Q: The target is restriction endonuclease subunit S from Helicobacter pylori, and the binder is a nanobody, numbered sequentially along its chain.

Target sequence: MTERMDALTTPSNWQKVRLGDIAEINPPTIIPNVFYYIDLENVEKGQLLNKQLMTKNKAPSRARRLLSKNDILYQLVRPYQRNNYFFTLNGNYVASTGYAQIRTLQNPSFLYFALHSNYFVNAVLDRCEGTSYPAISSNELKKCEVILP

Starting nanobody: EVQLVESGGGLVQPGGSLRLSCAASGRTISNYDNGWYRQAPGKGRELVAGIDYEGYPLGYADSVKGRFTISRDNAKNTLYLQMNSLRPEDTAVYYCAFRPVGLDLYILSPVDYWGQGTLVTVSS

Predicted structure:
Amino acid sequence: MTERMDALTTPSNWQKVRLGDIAEINPPTIIPNVFYYIDLENVEKGQLLNKQLMTKNKAPSRARRLLSKNDILYQLVRPYQRNNYFFTLNGNYVASTGYAQIRTLQNPSFLYFALHSNYFVNAVLDRCEGTSYPAISSNELKKCEVILP
Amino acid sequence: EVQLVESGGGLVQPGGSLRLSCAASGRTISNYDNGWYRQAPGKGRELVAGIDYEGYPLGYADSVKGRFTISRDNAKNTLYLQMNSLRPEDTAVYYCAFRPVGLDLYILSPVDYWGQGTLVTVSS
């Protein structure tokens, strides 16, 4: 169903591109000594519900995604829930490796909404492993295609 | 068919070393978080060590920290556990596990695939 959208519904001036070709996934970073930590339970449907102030020495080993303004946090486990987050806050925030951190110079707010589309989520689910906890790695996520103007 | 096959277990004296291997087929190791777990007779299965899908170690049980090292070889689709300075308390069946990325390693219900286990016996 979603795989045939590209041929029939894409305007002629829009492009079907791999996510990894238009965005840096999980950019390398140096973790600061003090930061707010964001894990999967802290985000629901685009909203940051809570955050935990931590020091690097006491942080979980998954605390490895130092966020910059306009980064997208994409939920890797149960992606059909769409518990993603568009980061615009000030200060030091570090996210769990349970997210893919997606950084693009190509209209990041548009990309954020495009990643919520049924065609993209279905493509992600086709690459997921497991039954009760369907999950995709960032390596497979970057192979999924998005339609951009 | 997905299969995880552990090997490298055996009988070893206290202070000795073993290297466990978990060869996977049917699934790519780098699409999962991976773990080594162990179960001593009459006890529950417990976390030994974890490594994330990117190859970054996630942690070790306190009882093995500094003695055991988790690693993997993506080209061979194989997970490893190097066990040094073995103690009688390390005697157990050791299992490898492939898990969804990003979840708490201590919760066992999300594990997608378990190996059949390899016995490690540490005794004089």

A: All structures and effects on binding here are computed predictions, with nothing measured in an experiment.

Q: What do the swaps P100D and G102L in the nanobody's CDR3 do?

A: They greatly reduce predicted binding. In the parent, the best design so far, P100 rests against target Y133, while G102 only grazes the target. The variant has no reliable pose, so its contacts are unknown. An acid near target E129 may be unfavorable, but the swaps are not tested separately.

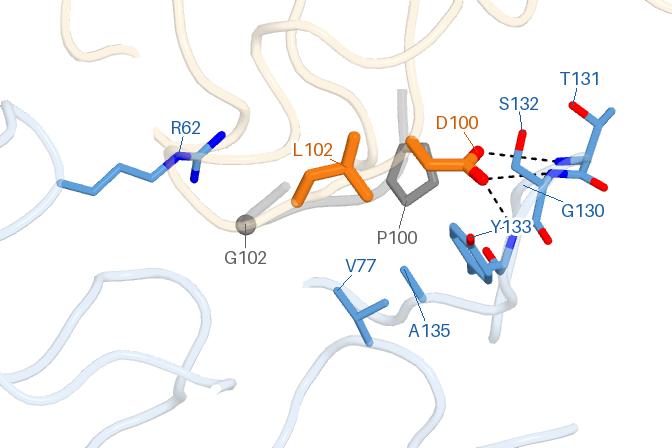
P100D and G102L are shown near target R62, V77 and Y133, with old side chains gray, new ones orange and target residues blue. The close-ups each come from a single predicted structure, whose polar contacts are dashed; the text counts only contacts that most of the models share.

Q: What about P110D, also in CDR3?

A: Predicted binding is improved, and this becomes the parent. P110 lies against target Y133, whereas D110 hydrogen-bonds through its backbone to target S132. Binder D112 gains hydrogen bonds to target T131 and S132, although binder Y32 and P100 lose some packing. Replacing the rigid proline may let CDR3 fit this polar target loop better.

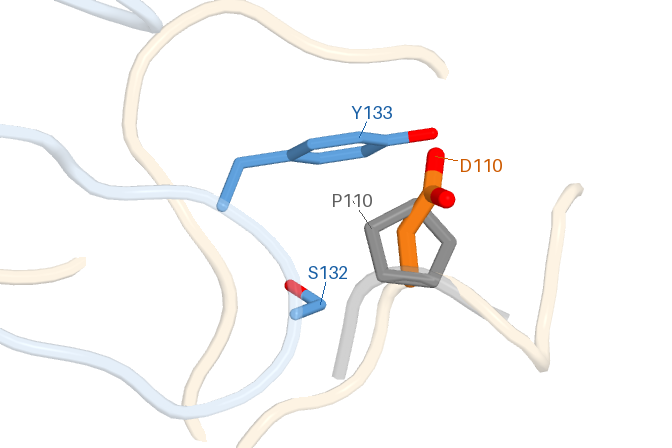
P110D is shown beside target S132 and Y133.

Q: How does CDR3 take P100V with G102L?

A: The pair improves predicted binding, and both swaps join P110D in the parent. Where P100 now only brushes the target, V100 nestles against its E129, A135, I136 and S137. L102 adds a backbone hydrogen bond to target R62, and binder R27 and Y32 regain contacts with E129. Branched, uncharged valine plausibly fills this site better than proline or aspartate, though neither swap can be credited alone.

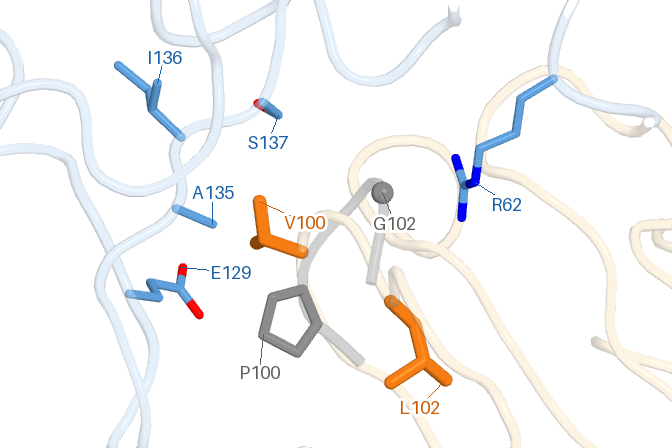
P100V and G102L appear with target R62, E129 and A135 to S137, with the old binder overlaid on the new pose.

Q: What happens with D110R?

A: Predicted binding is sharply reduced. In this parent, D110 hydrogen-bonds to target S132 and Y133 and leans on Y133. Arginine keeps the Y133 contacts but loses S132, suggesting that a short acid suits this loop better than a long, positive side chain.

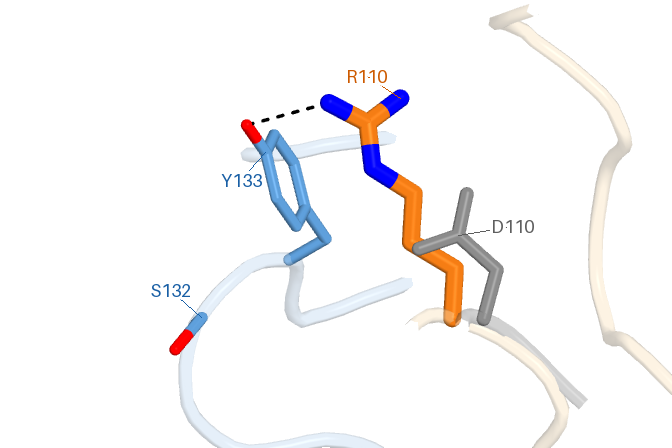
D110R is drawn with target S132 and Y133.

Q: And Y53E in CDR2 together with D110R?

A: This round greatly reduces predicted binding. Binder Y53 hydrogen-bonds to target N26, R65 and S138, while glutamate merely skims S137 and S138. R110 again lacks the bond to target S132. Since D110R is damaging alone, the cost of Y53E is unclear.

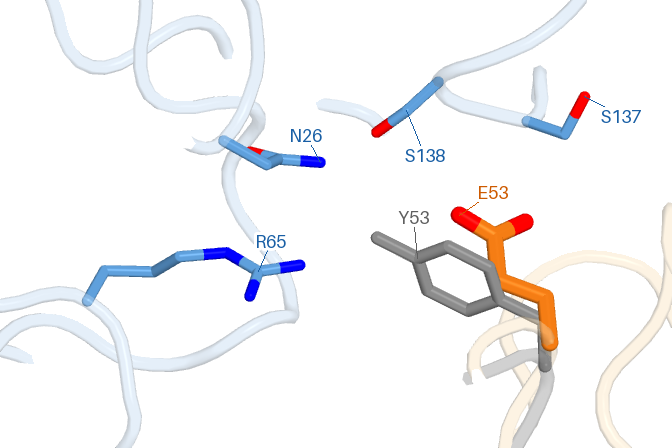
Y53E is shown among target N26, R65, S137 and S138.

Q: What if D110R comes with Y106S in CDR3?

A: Again, predicted binding is much reduced. Neither tyrosine nor serine at binder position 106 makes a lasting target contact. R110 still lies against target Y133, but without D110's hydrogen bonds to S132 and Y133. D110R could account for the result by itself.

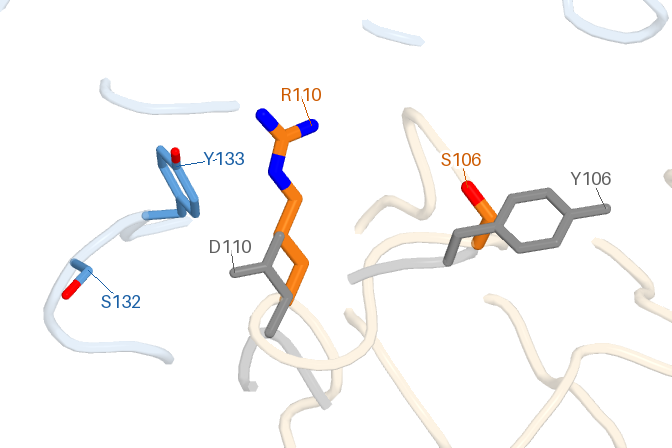
D110R and Y106S appear with target S132 and Y133.

Q: How do Y32M in CDR1 and S109N in CDR3 fare?

A: They leave predicted binding strongly reduced. The parent's Y32 both presses against and hydrogen-bonds to target E129, while S109 hardly reaches target S132. The variant cannot be placed with confidence. Methionine lacks tyrosine's ring and hydroxyl, which may matter, but S109N could contribute too.

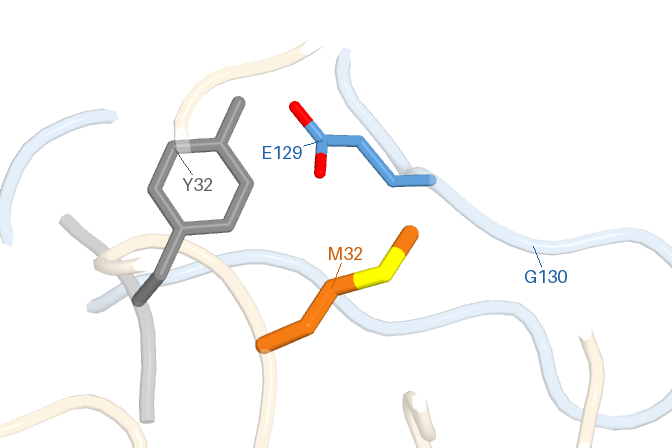
Y32M is drawn near target E129 and G130.

Q: What does D110P, restoring the starting residue, do?

A: It reduces predicted binding substantially. Proline sits against target S132 but loses aspartate's hydrogen bonds to S132 and Y133. Binder R99 also loses its bond to the Y133 backbone, and binder V101 its packing with target L76. D110 therefore seems to help position other parts of CDR3.

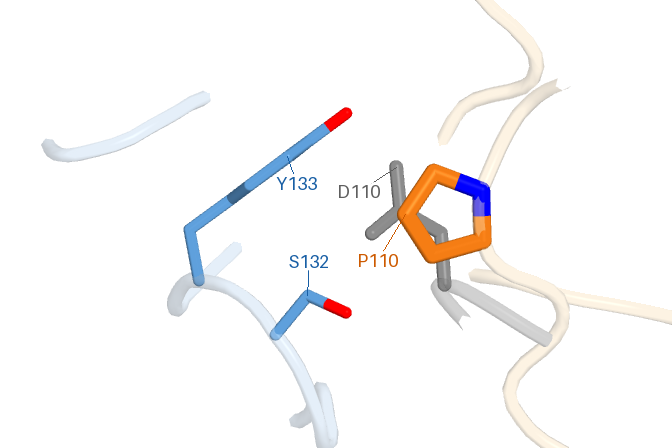
D110P is shown next to target S132 and Y133.

Q: And D112I, further along CDR3?

A: Predicted binding is greatly reduced. D112 hydrogen-bonds to the backbone of target T131, which isoleucine's side chain cannot do, and I112 only grazes target E129. New packing appears elsewhere, but binder N31, Y32 and Y53 lose hydrogen bonds. The aspartate probably helps hold the wider interface in register.

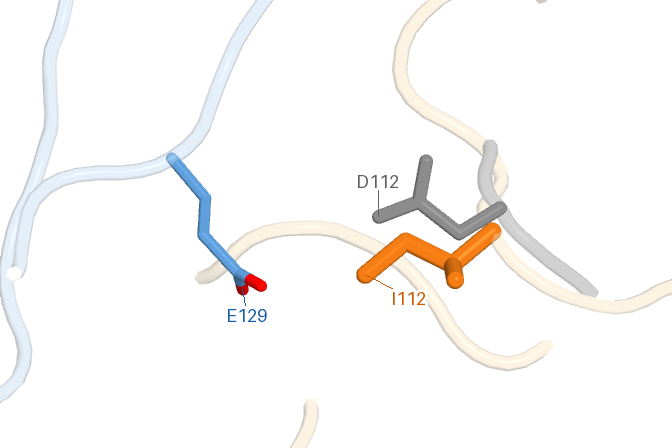
D112I appears near target E129, with the old binder overlaid on the new pose.

Q: What comes of Y32R in CDR1?

A: Predicted binding is heavily reduced. Arginine might be expected to pair with target E129, yet no dependable pose emerges. Tyrosine's combination of ring packing and hydrogen bonding at E129 appears to matter more than an opposite charge.

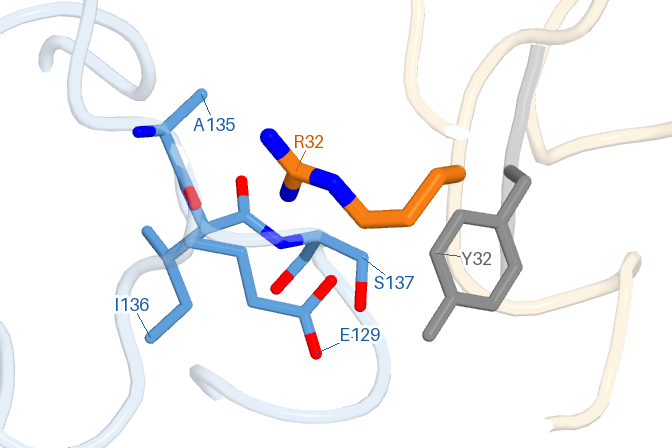
Y32R is shown with target E129, A135, I136 and S137.

Q: How about Y56L in CDR2 with L103P in CDR3?

A: Together they reduce predicted binding severely. In the parent, Y56 lies along target R64, and L103 tucks against target L40, V77 and Y133. The variant gives no trustworthy pose. Proline could both withdraw that hydrophobic packing and distort CDR3, although its effect is not separated from that of Y56L.

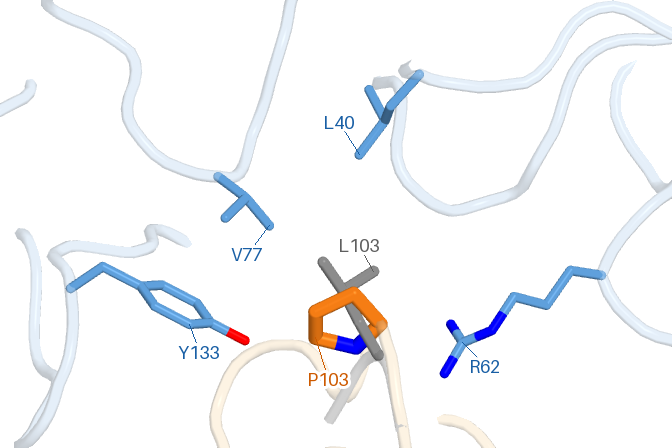
L103P is drawn among target L40, R62, V77 and Y133.

Q: What do D52Q and Y56E do in CDR2?

A: Predicted binding is essentially unchanged, so the parent stays. D52's salt bridge with target R64 gives way to hydrogen bonds from Q52 to target T97 and the S61 backbone. E56 scarcely touches R64, where tyrosine packs, and binder E54 also loses its bridge to that arginine. Binder Y53 trades target N26 and S138 for T97. The new contacts seem to offset the losses.

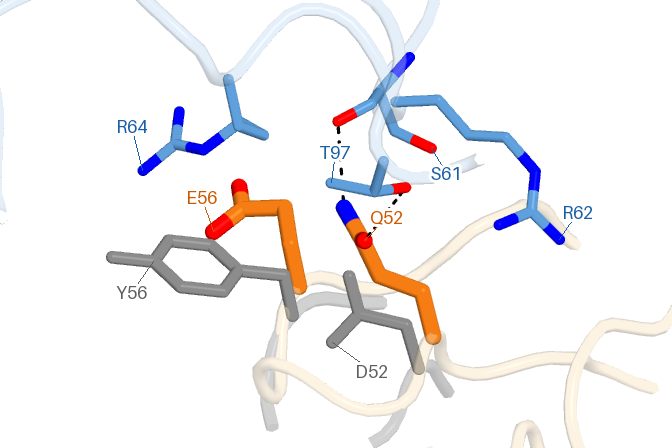
D52Q and Y56E are shown with target S61, R62, R64 and T97.

Q: What is the effect of S109Y in CDR3?

A: The swap greatly reduces predicted binding. Serine only brushes target S132, while tyrosine gains packing and a hydrogen bond with target Y133, so the local contacts do not explain the result. However, binder D112 now sits close to target E129, and repulsion between these acids may outweigh the gain.

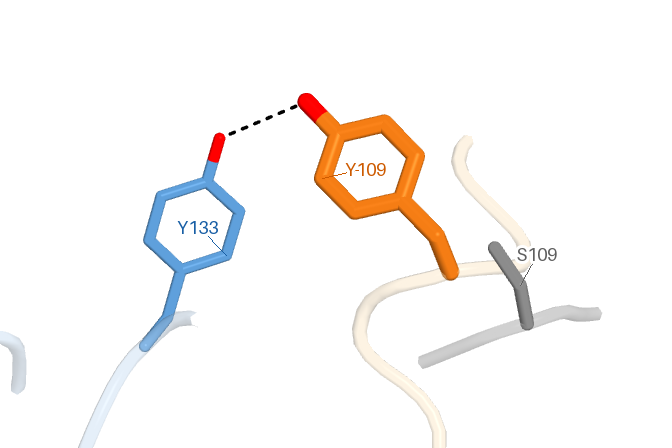
S109Y appears beside target Y133.

Q: And D52N in CDR2 with R99L in CDR3?

A: Predicted binding is sharply reduced in this round. The parent's D52 pairs with target R64, while R99 rests on target Y133 and hydrogen-bonds to its backbone. Both swaps remove a charge, and the variant has no reliable placement. Since the round with D52Q tolerates a neutral residue at 52, R99L is the likelier cause, though it is not isolated.

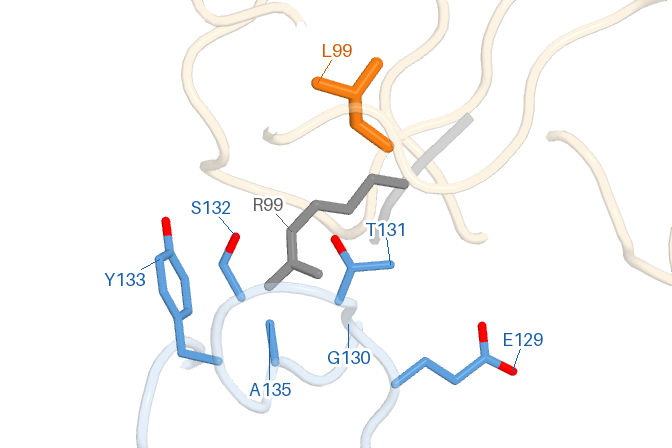
R99L is shown with target E129 to Y133 and A135.

Q: How does Y32N in CDR1 turn out?

A: It leaves predicted binding much reduced. Asparagine makes no lasting target contact, giving up tyrosine's hold on target E129. CDR3 contacts shift too, with binder L102 losing its backbone bond to target R62 and replacing V101 and L103 against target V77. A small polar side chain apparently lacks the reach and surface of the ring.

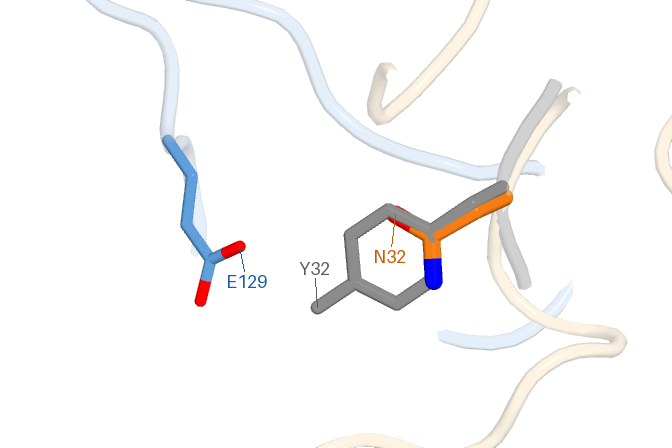
Y32N is drawn beside target E129.

Q: What about R99E in CDR3?

A: Predicted binding is strongly reduced. The swap removes the arginine that holds target Y133, and no convincing pose remains. Reversing the charge near target E129 may add repulsion. Together with the R99L round, this suggests that arginine's length and hydrogen-bond donors suit the site.

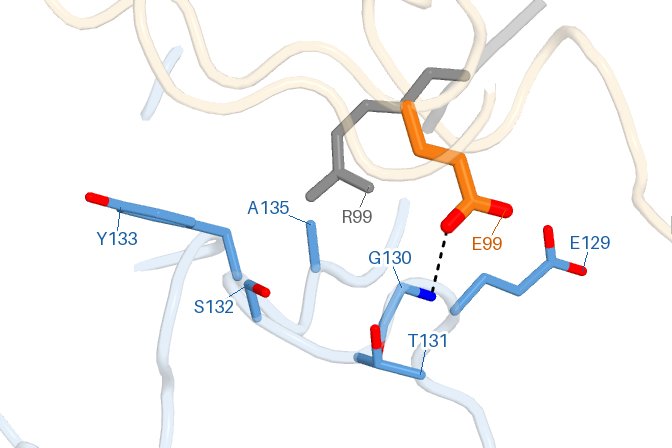
R99E appears with target E129 to Y133 and A135.

Q: What does Y53W do in CDR2?

A: It leaves predicted binding about the same, and the parent is kept. Tryptophan rests against target S138 in place of tyrosine's hydrogen bonds to target N26, R65 and S138, while binder D112 gains contacts with target G130 and T131. Those tyrosine bonds seem replaceable, at least when another aromatic ring fills the space.

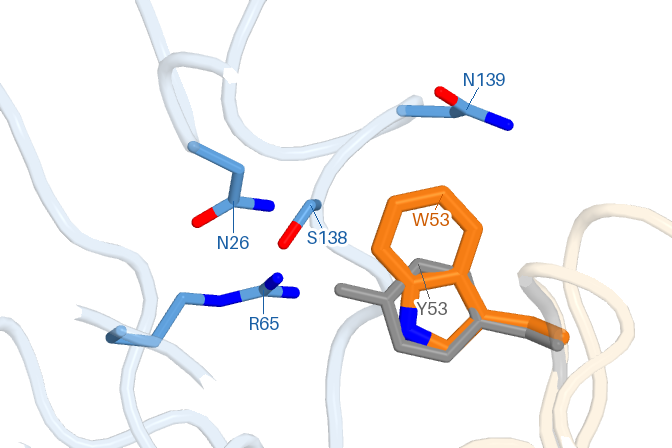
Y53W is shown among target N26, R65, S138 and N139.

Q: Which design is best overall?

A: The one carrying P100V, G102L and P110D. Its predicted binding is greatly improved over the start, and its interface is modelled with confidence.

Final nanobody: EVQLVESGGGLVQPGGSLRLSCAASGRTISNYDNGWYRQAPGKGRELVAGIDYEGYPLGYADSVKGRFTISRDNAKNTLYLQMNSLRPEDTAVYYCAFRVVLLDLYILSDVDYWGQGTLVTVSS

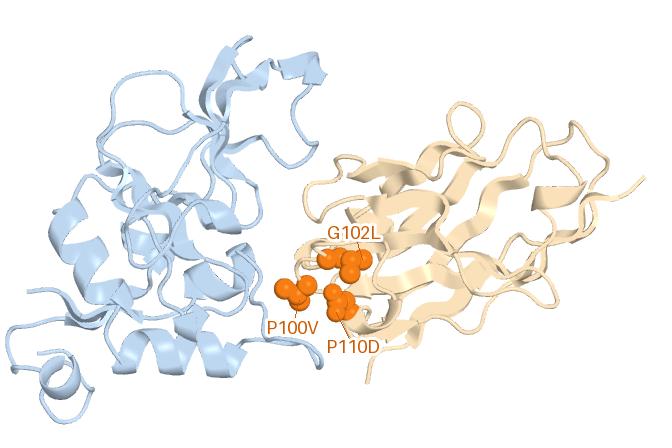
The whole final complex is shown with the target pale blue, the binder pale orange and side chains that differ from the start as orange spheres.

Q: What does this target want from a binder?

A: The predictions favor a close fit to the target loop from E129 to S137. On the binder, that means tyrosine at 32 against target E129, arginine at 99 against target Y133, and short acids at 110 and 112 that hydrogen-bond to target T131 through Y133. They also favor a hydrophobic CDR3 stretch from V100 to L103, covering target L40, L76, V77 and A135.

Binder acids D33, D52 and E54 meet target R62, R64 and R65, but CDR2 has some latitude, accepting Y53W or D52Q with Y56E. The predictions argue against replacing binder Y32 or R99, and against proline or arginine at 110, isoleucine at 112 or a bulky ring at 109. An acid at 100 and proline at 103 also look unfavorable, though that evidence comes only from paired swaps.